# Tuning a nanobody against the ribonuclease P protein

How do you grip a surface where arginine and lysine sit among exposed hydrophobic side chains? A binder has to cover the greasy parts without burying a charge unpaired. That was the problem at this site on the ribonuclease P protein component from Actinomycetes. All structures and outcomes here were computed, and none was measured at the bench.

Target: MLAPSQRIGHSRDFTRAVRHGRRVRRGHLVAHIAPADEMTRCGFIVSKAVGNSVIRHRVTRRLRALCHDQYADLPPSSLVVLRALPSAGAASFDALRADLRQIAGTVRTR

Starting nanobody: QVQLVESGGGLVQAGGSLRLSCAASGSIENAIMVGWYRQAPGKQRELVAAIFGNGSTDYADSVKGRFTLSRDNAKNTVYLQMNSLKPEDTAVYYCNVLLEKDYWGQGTQVTVSS

This is the structural model for those sequences.
């Protein structure tokens, strides 16, 4: 489970990441990445295009778990907004895990 | 391609209200962000209000408590309810929808007289 300090708490930070951040797409996910002041913080965008509320809550929980599990592999001192593409609603947990690993690998190699 | 058409602007006395509408020619359900920007003469365009795909909202400090952003995905329409208007709210208001790229309306003039 991501700690409260590891989550984006201000909607202004969503604006910064989404509008001004680096955009990296892998599989079912798009990452929007912008600088943060101290520690890396994660946020999630799972829109109604992904599915009904049950599906959206499941995808959100999976992405939170994946960010927790791969936190050390994410870029340091960054806002990381993970956006689920519509296909994420039908994707397996393992597929989403692979997608996040590819995103983390891409952004950490610079 | 998505086209955005704003309406609801006009002249209003200070303390009054206006409701801006923005009709999209295509679906905005999968938008990353929908919202409104404004530009007063001689100033840079600034964010007024935004809704993200996760339901989070971002309001400019100067409009919090007075303006309310909403959307109707079935009608592909974004609304801005503007209450307790002040002369400093005078600007051209632009609808913005962020999908694969930014889409902008042509703008609607809001003029608040004292």
């Amino acid at each position: 489970m991501l700690a409260p300090s590891q989550r984006i708490g201000h909607s202004r930070d969503f604006t910064r990441a989404v509008r001004h951040g680096r955009r990296v797409r892998r599989g079912h996910l798009v990452a929007h990445i912008a600088p943060a002041d101290e520690m890396t913080r994660c946020g999630f965008i799972v829109s109604k295009a992904v599915g009904n509320s049950v599906i959206r809550h499941r995808v959100t929980r999976r992405l939170r778990a994946l960010c927790h599990d791969q936190y050390a592999d994410l870029p340091p001192s960054s806002l990381v907004v993970l956006r689920a593409l519509p296909s994420a609603g039908a994707a397996s947990f393992d597929a989403l895990r692979a997608d996040l690993r590819q995103i983390a690998g891409t952004v950490r190699t610079r | 391609q998505v086209q955005l058409v704003e309406s609801g602007g006009g002249l209003v006395q200070a303390g009054g209200s206006l409701r801006l509408s923005c009709a999209a020619s295509g679906s905005i359900e999968n938008a990353i962000m929908v919202g409104w920007y404004r530009q007063a003469p001689g100033k840079q365009r600034e964010l007024v209000a935004a809704i993200f795909g996760n339901g989070s909202t971002d309001y400019a400090d100067s409009v919090k408590g007075r303006f309310t952003l909403s959307r109707d995905n079935a009608k592909n329409t974004v609304y801005l309810q503007m209450n307790s208007l002040k002369p400093e709210d005078t600007a051209v208001y632009y609808c913005n929808v962020l999908l694969e790229k930014d889409y902008w309306g042509q703008g609607t003039q809001v003029t608040v007289s004292s």

Numbering runs sequentially along each chain, with no antibody scheme. Mutations are always in the nanobody. Each step was built on and compared with the best design so far, called the template.

## Step 1: L98K

L98 in CDR3 grazed the target's V18 and R19. Lysine there was predicted to destabilize the complex severely, and no reliable pose emerged. A positive charge probably sat badly beside a valine and an arginine.

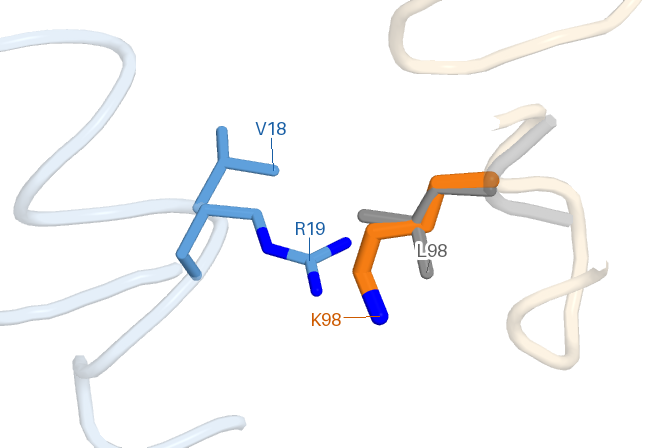
L98K near target V18 and R19, with the old side chain gray, the new one orange and target residues blue. Each close-up shows one of several predicted models, with close polar atoms joined by dashes; the text follows the consensus of the predictions, so the two can differ.

## Step 2: M33L

M33 in CDR1 lay against the target's R19. The swap was predicted to destabilize the complex. Leucine still touched R19, so the contacts offered no clear explanation.

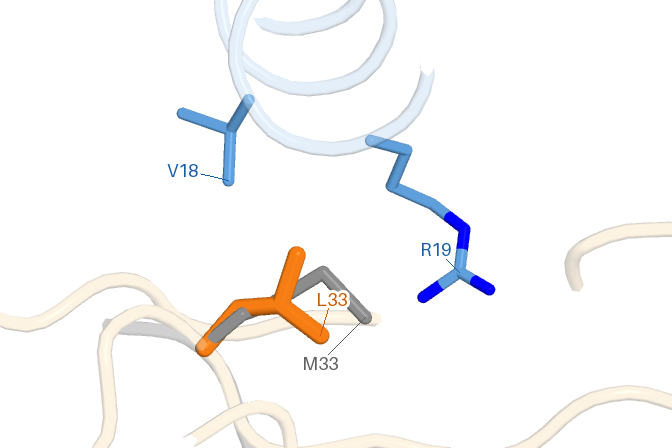
M33L with target V18 and R19.

## Step 3: F52M

F52 in CDR2 covered the target's F14, T15 and V18. With methionine, the predicted complex was less stable. Only the T15 contact survived, and the binder's E29 also left target K48. A slender, flexible chain may have filled this patch poorly.

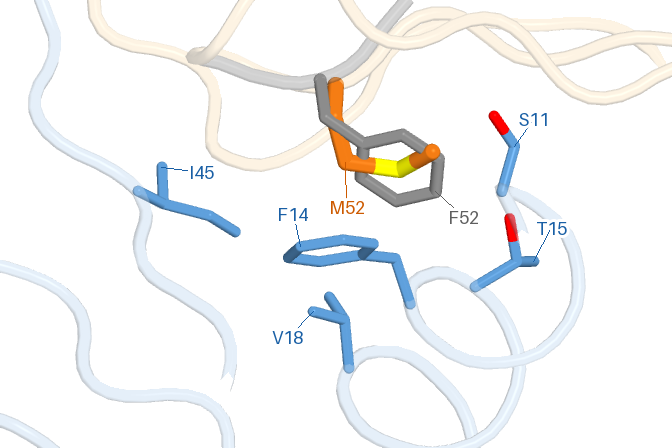
F52M with target S11, F14, T15, V18 and I45.

## Step 4: N96G

N96 in CDR3 hydrogen-bonded to the target's R19. Glycine was predicted to be strongly destabilizing and gave no dependable pose. Removing the amide presumably cost the arginine a partner.

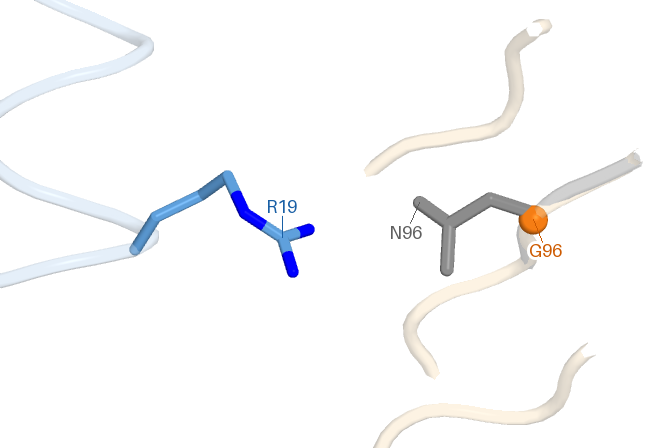
N96G laid onto the template's pose, with target R19.

## Step 5: N96W

The same partner of target R19 became tryptophan. Predicted stability fell sharply, again without a trustworthy pose. Since both a tiny and a huge replacement fared badly, the position probably needed a compact hydrogen-bond acceptor.

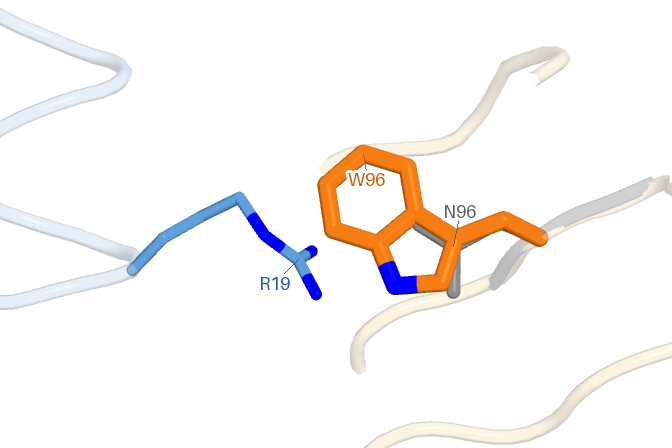
N96W laid onto the template's pose, with target R19.

## Step 6: S56R

S56 in CDR2 only brushed the target's S11 and F14. Arginine was predicted to stabilize the complex and joined the template. It rested on both residues and hydrogen-bonded to the backbone of target G9. Even on a basic target, a positive side chain can apparently help when it reaches a backbone carbonyl.

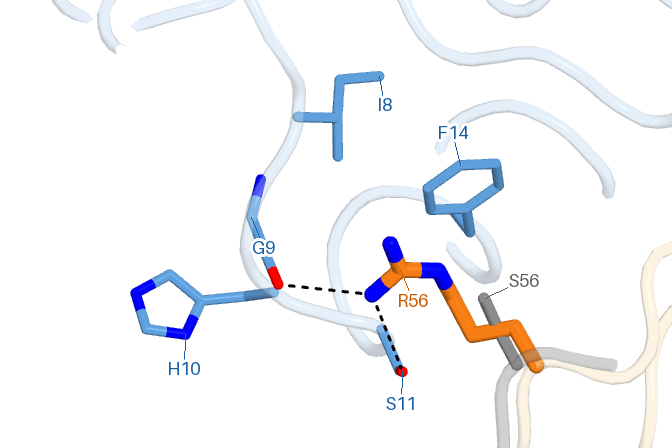
S56R with target I8, G9, H10, S11 and F14.

## Step 7: F52I

In the new template, F52 contacted the target's F14, T15, V18 and I45. Isoleucine brought a large predicted stabilization and was carried forward. It kept F14 and I45, gave up T15 and V18, and picked up S11. Given methionine's result on the earlier template, a compact, branched shape probably mattered more than hydrophobicity alone.

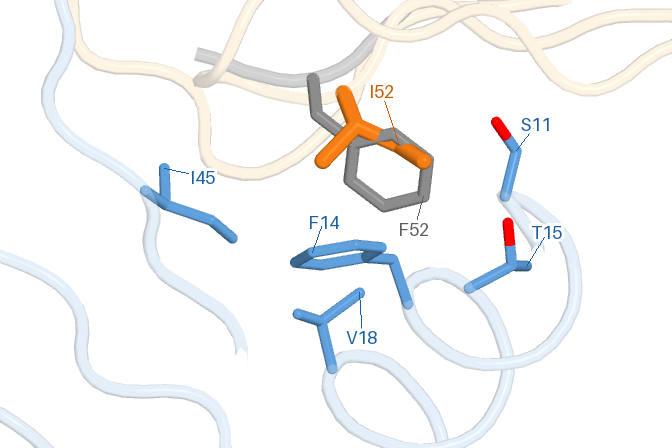
F52I with target S11, F14, T15, V18 and I45.

## Step 8: T57P/L98R/E100Y

The backbone of T57 hydrogen-bonded to target S11, L98 leaned on V18, and E100 skimmed R23. Together the mutations were predicted to destabilize the complex greatly, leaving no credible pose. Proline might have distorted the backbone, and arginine repeated the charge tried in step 1, but their effects could not be separated.

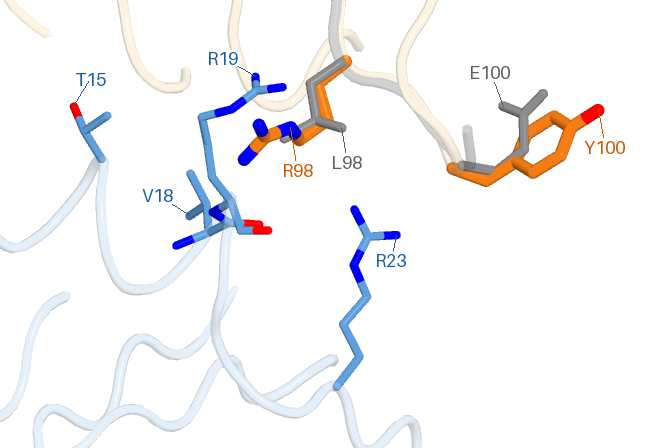
L98R and E100Y laid onto the template's pose, with target T15, V18, R19 and R23.

## Step 9: L99Y

L99 in CDR3 had only a glancing contact with the target's R23. Tyrosine left predicted stability essentially unchanged and was not kept. It was just as peripheral, suggesting that this position contributed little.

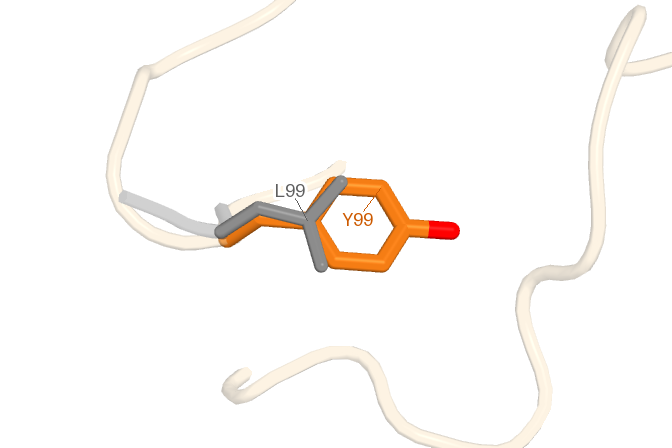
L99Y, with no target residue close enough to be drawn.

## Step 10: D102V

D102 in CDR3 formed a salt bridge with the target's R19. A large destabilization was predicted for valine, and the binder found no convincing pose. The arginine had likely been left enclosed without its countercharge.

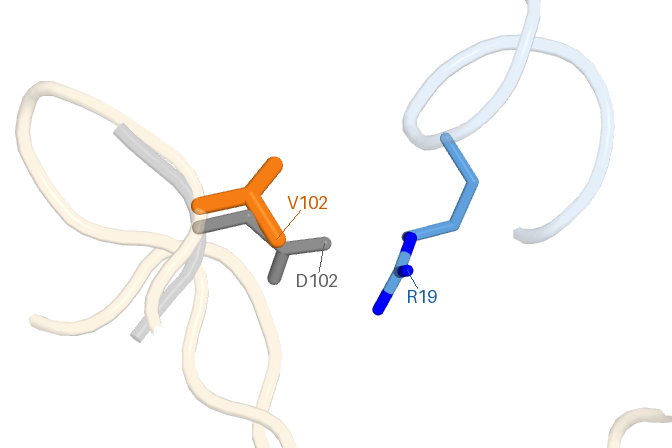
D102V with target R19.

## Step 11: I32W

I32 in CDR1 nestled against the target's V18 and R83. Tryptophan was predicted to destabilize the complex markedly. Yet it reached I45, R83, L85 and P86 and hydrogen-bonded to the backbone of A84. Contacts also appeared elsewhere, while the binder's Y37, N54 and L98 lost their packing on R19, I45 and V18, respectively. The large ring probably shifted the binder, so the new contacts came at the expense of the original fit.

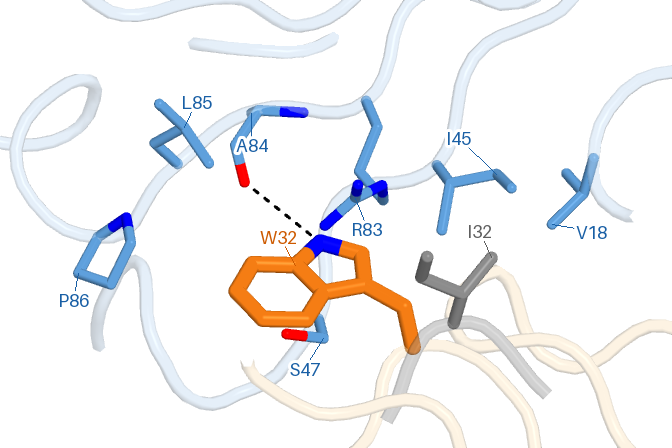
I32W with target V18, I45, S47, R83, A84, L85 and P86.

## Step 12: E29L/T57I/Y59R

E29 lightly touched the target's S47, K48 and A49, while T57 and Y59 made backbone hydrogen bonds to S11 and R12, respectively. The trio was predicted to stabilize the complex and became the template.

L29 settled on K48 and A49, I57 kept the S11 bond, and R59 had no lasting target contact. The binder's N30 gained a hydrogen bond to S47 and contact with P86, and M33 reached V18, although D58 lost a salt bridge to R12. Better packing along CDR1 was a plausible cause, but no mutation was tested alone.

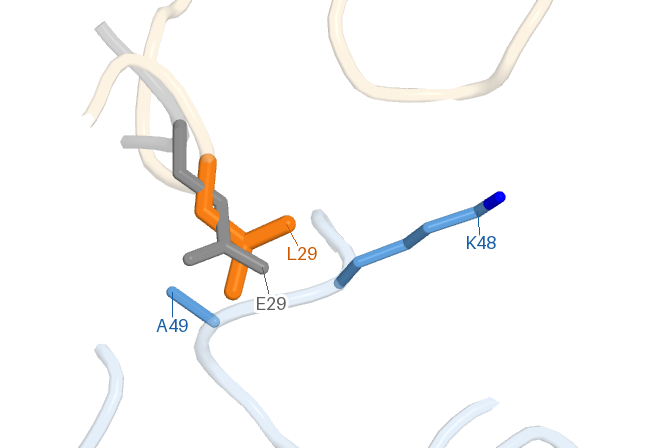
E29L with target K48 and A49.

## Step 13: R56S/L98F/E100N

R56 bonded to the target's G9 backbone and lay on F14, L98 covered V18 and R19, and E100 grazed R23. This combination was predicted to destabilize the complex. S56 merely brushed S11, whereas F98 and N100 kept their predecessors' contacts. The binder's L29 traded K48 for a backbone bond to S47, and Y37 lost its packing on R19. Undoing step 6 was a likely contributor, though the others may have mattered too.

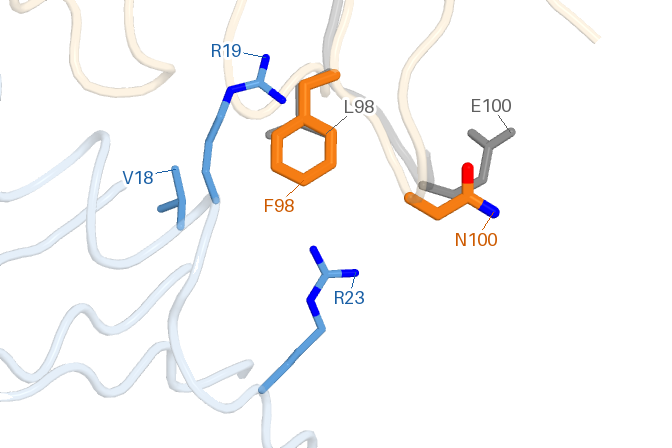
L98F and E100N with target V18, R19 and R23.

## Step 14: M33L

By now M33 rested on the target's T15 and V18. This time leucine made no appreciable difference to predicted stability, and methionine stayed. L33 touched only V18, and the binder's Y37 no longer packed against R19. The contrast with step 2 suggested that a mutation's cost depended on the surrounding interface.

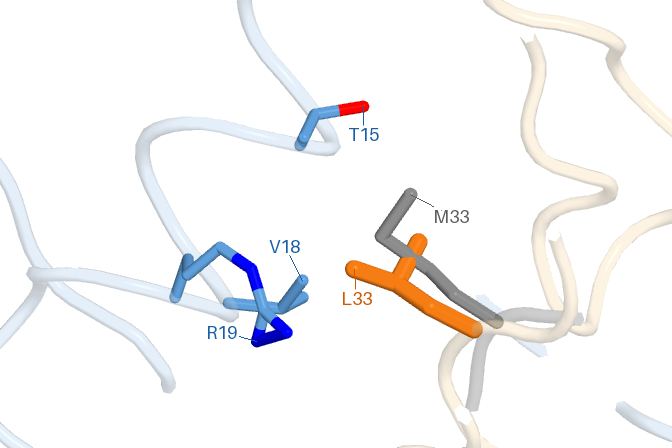
M33L with target T15, V18 and R19.

## Step 15: D58G

D58 in CDR2 sat against the target's S11 and R12 and hydrogen-bonded to T15. Glycine was predicted to be heavily destabilizing, with no well-defined pose. It probably removed both the hydrogen bond and a helpful negative charge near R12.

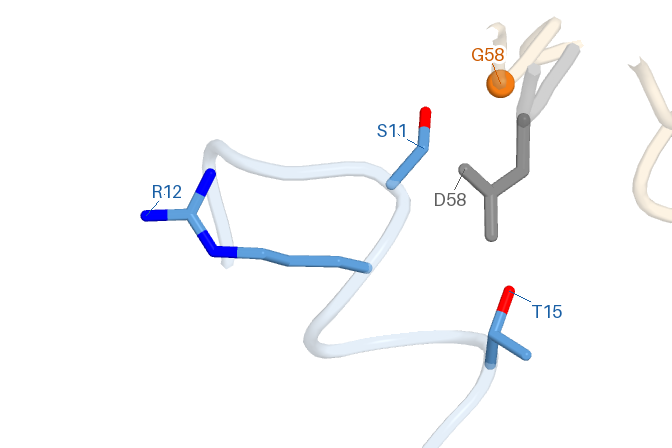
D58G with target S11, R12 and T15.

## Step 16: D58Y

Tyrosine replaced the same aspartate beside target S11, R12 and T15. The predicted complex was far less stable. The ring touched all of them but made no hydrogen bond to T15. The binder's I52 gained contact with T15, while Y37 lost its packing on R19. Bulk apparently could not stand in for the carboxylate.

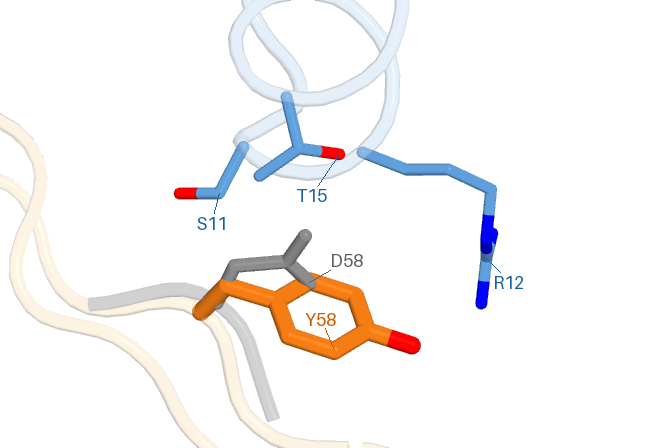
D58Y with target S11, R12 and T15.

## Step 17: L29Q/D58T/L98G

L29 lay on the target's K48 and A49, D58 met S11, R12 and T15, and L98 covered V18 and R19. Changing all three was predicted to destabilize the complex drastically, and no reliable pose remained. Losing D58 fitted the previous two steps, but removing the leucines could also have contributed.

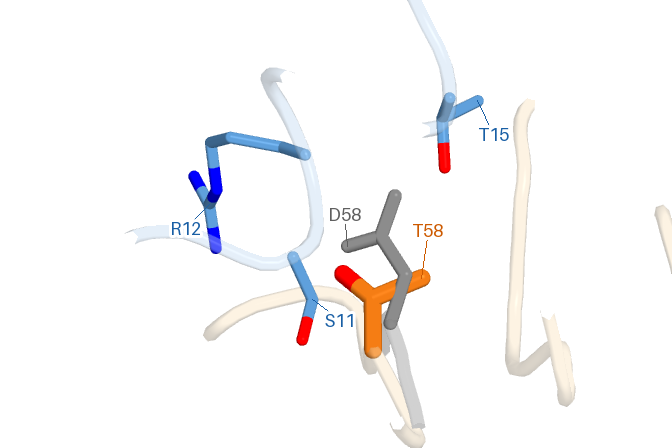
D58T laid onto the template's pose, with target S11, R12 and T15.

## What this target wants

The best design came from step 12 and carried E29L/F52I/S56R/T57I/Y59R. It was predicted to form a much more stable complex than the start, with a confidently modelled interface.

Final nanobody: QVQLVESGGGLVQAGGSLRLSCAASGSILNAIMVGWYRQAPGKQRELVAAIIGNGRIDRADSVKGRFTLSRDNAKNTVYLQMNSLKPEDTAVYYCNVLLEKDYWGQGTQVTVSS

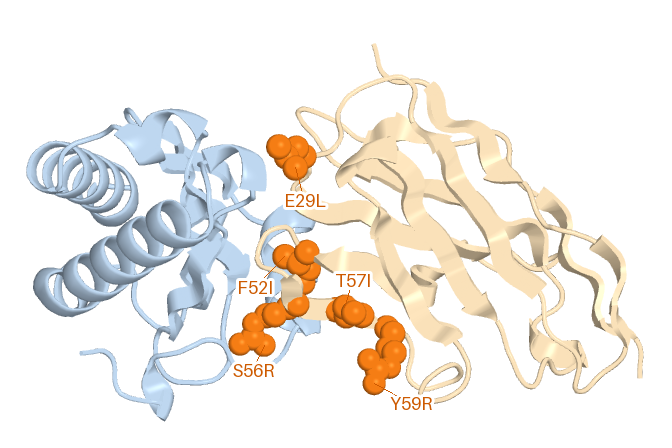
The final complex, with the target pale blue, the binder pale orange and side chains that differ from the start as orange spheres.

The predictions favored polar partners around the target's R19: a compact amide at binder position 96 and a carboxylate at 102, alongside the hydrogen bond from Y37. They also favored aspartate at 58, facing target R12 and T15.

For packing, they favored isoleucine at 52 against target F14 and I45, and retaining I32, M33 and L98 around V18. Arginine suited position 56, where it reached the target's G9 backbone. Leucine at 29, against K48 and A49, was supported only as part of a combination. N30, N54 and the backbone of 57 supplied further hydrogen bonds, while position 99 seemed to matter little.

The predictions argued against positive charge at 98, tryptophan at 32 or 96, methionine at 52, and giving up either D58 or D102. On this surface they favored side chains that fitted their neighbors in shape and charge over those that simply touched more of the target.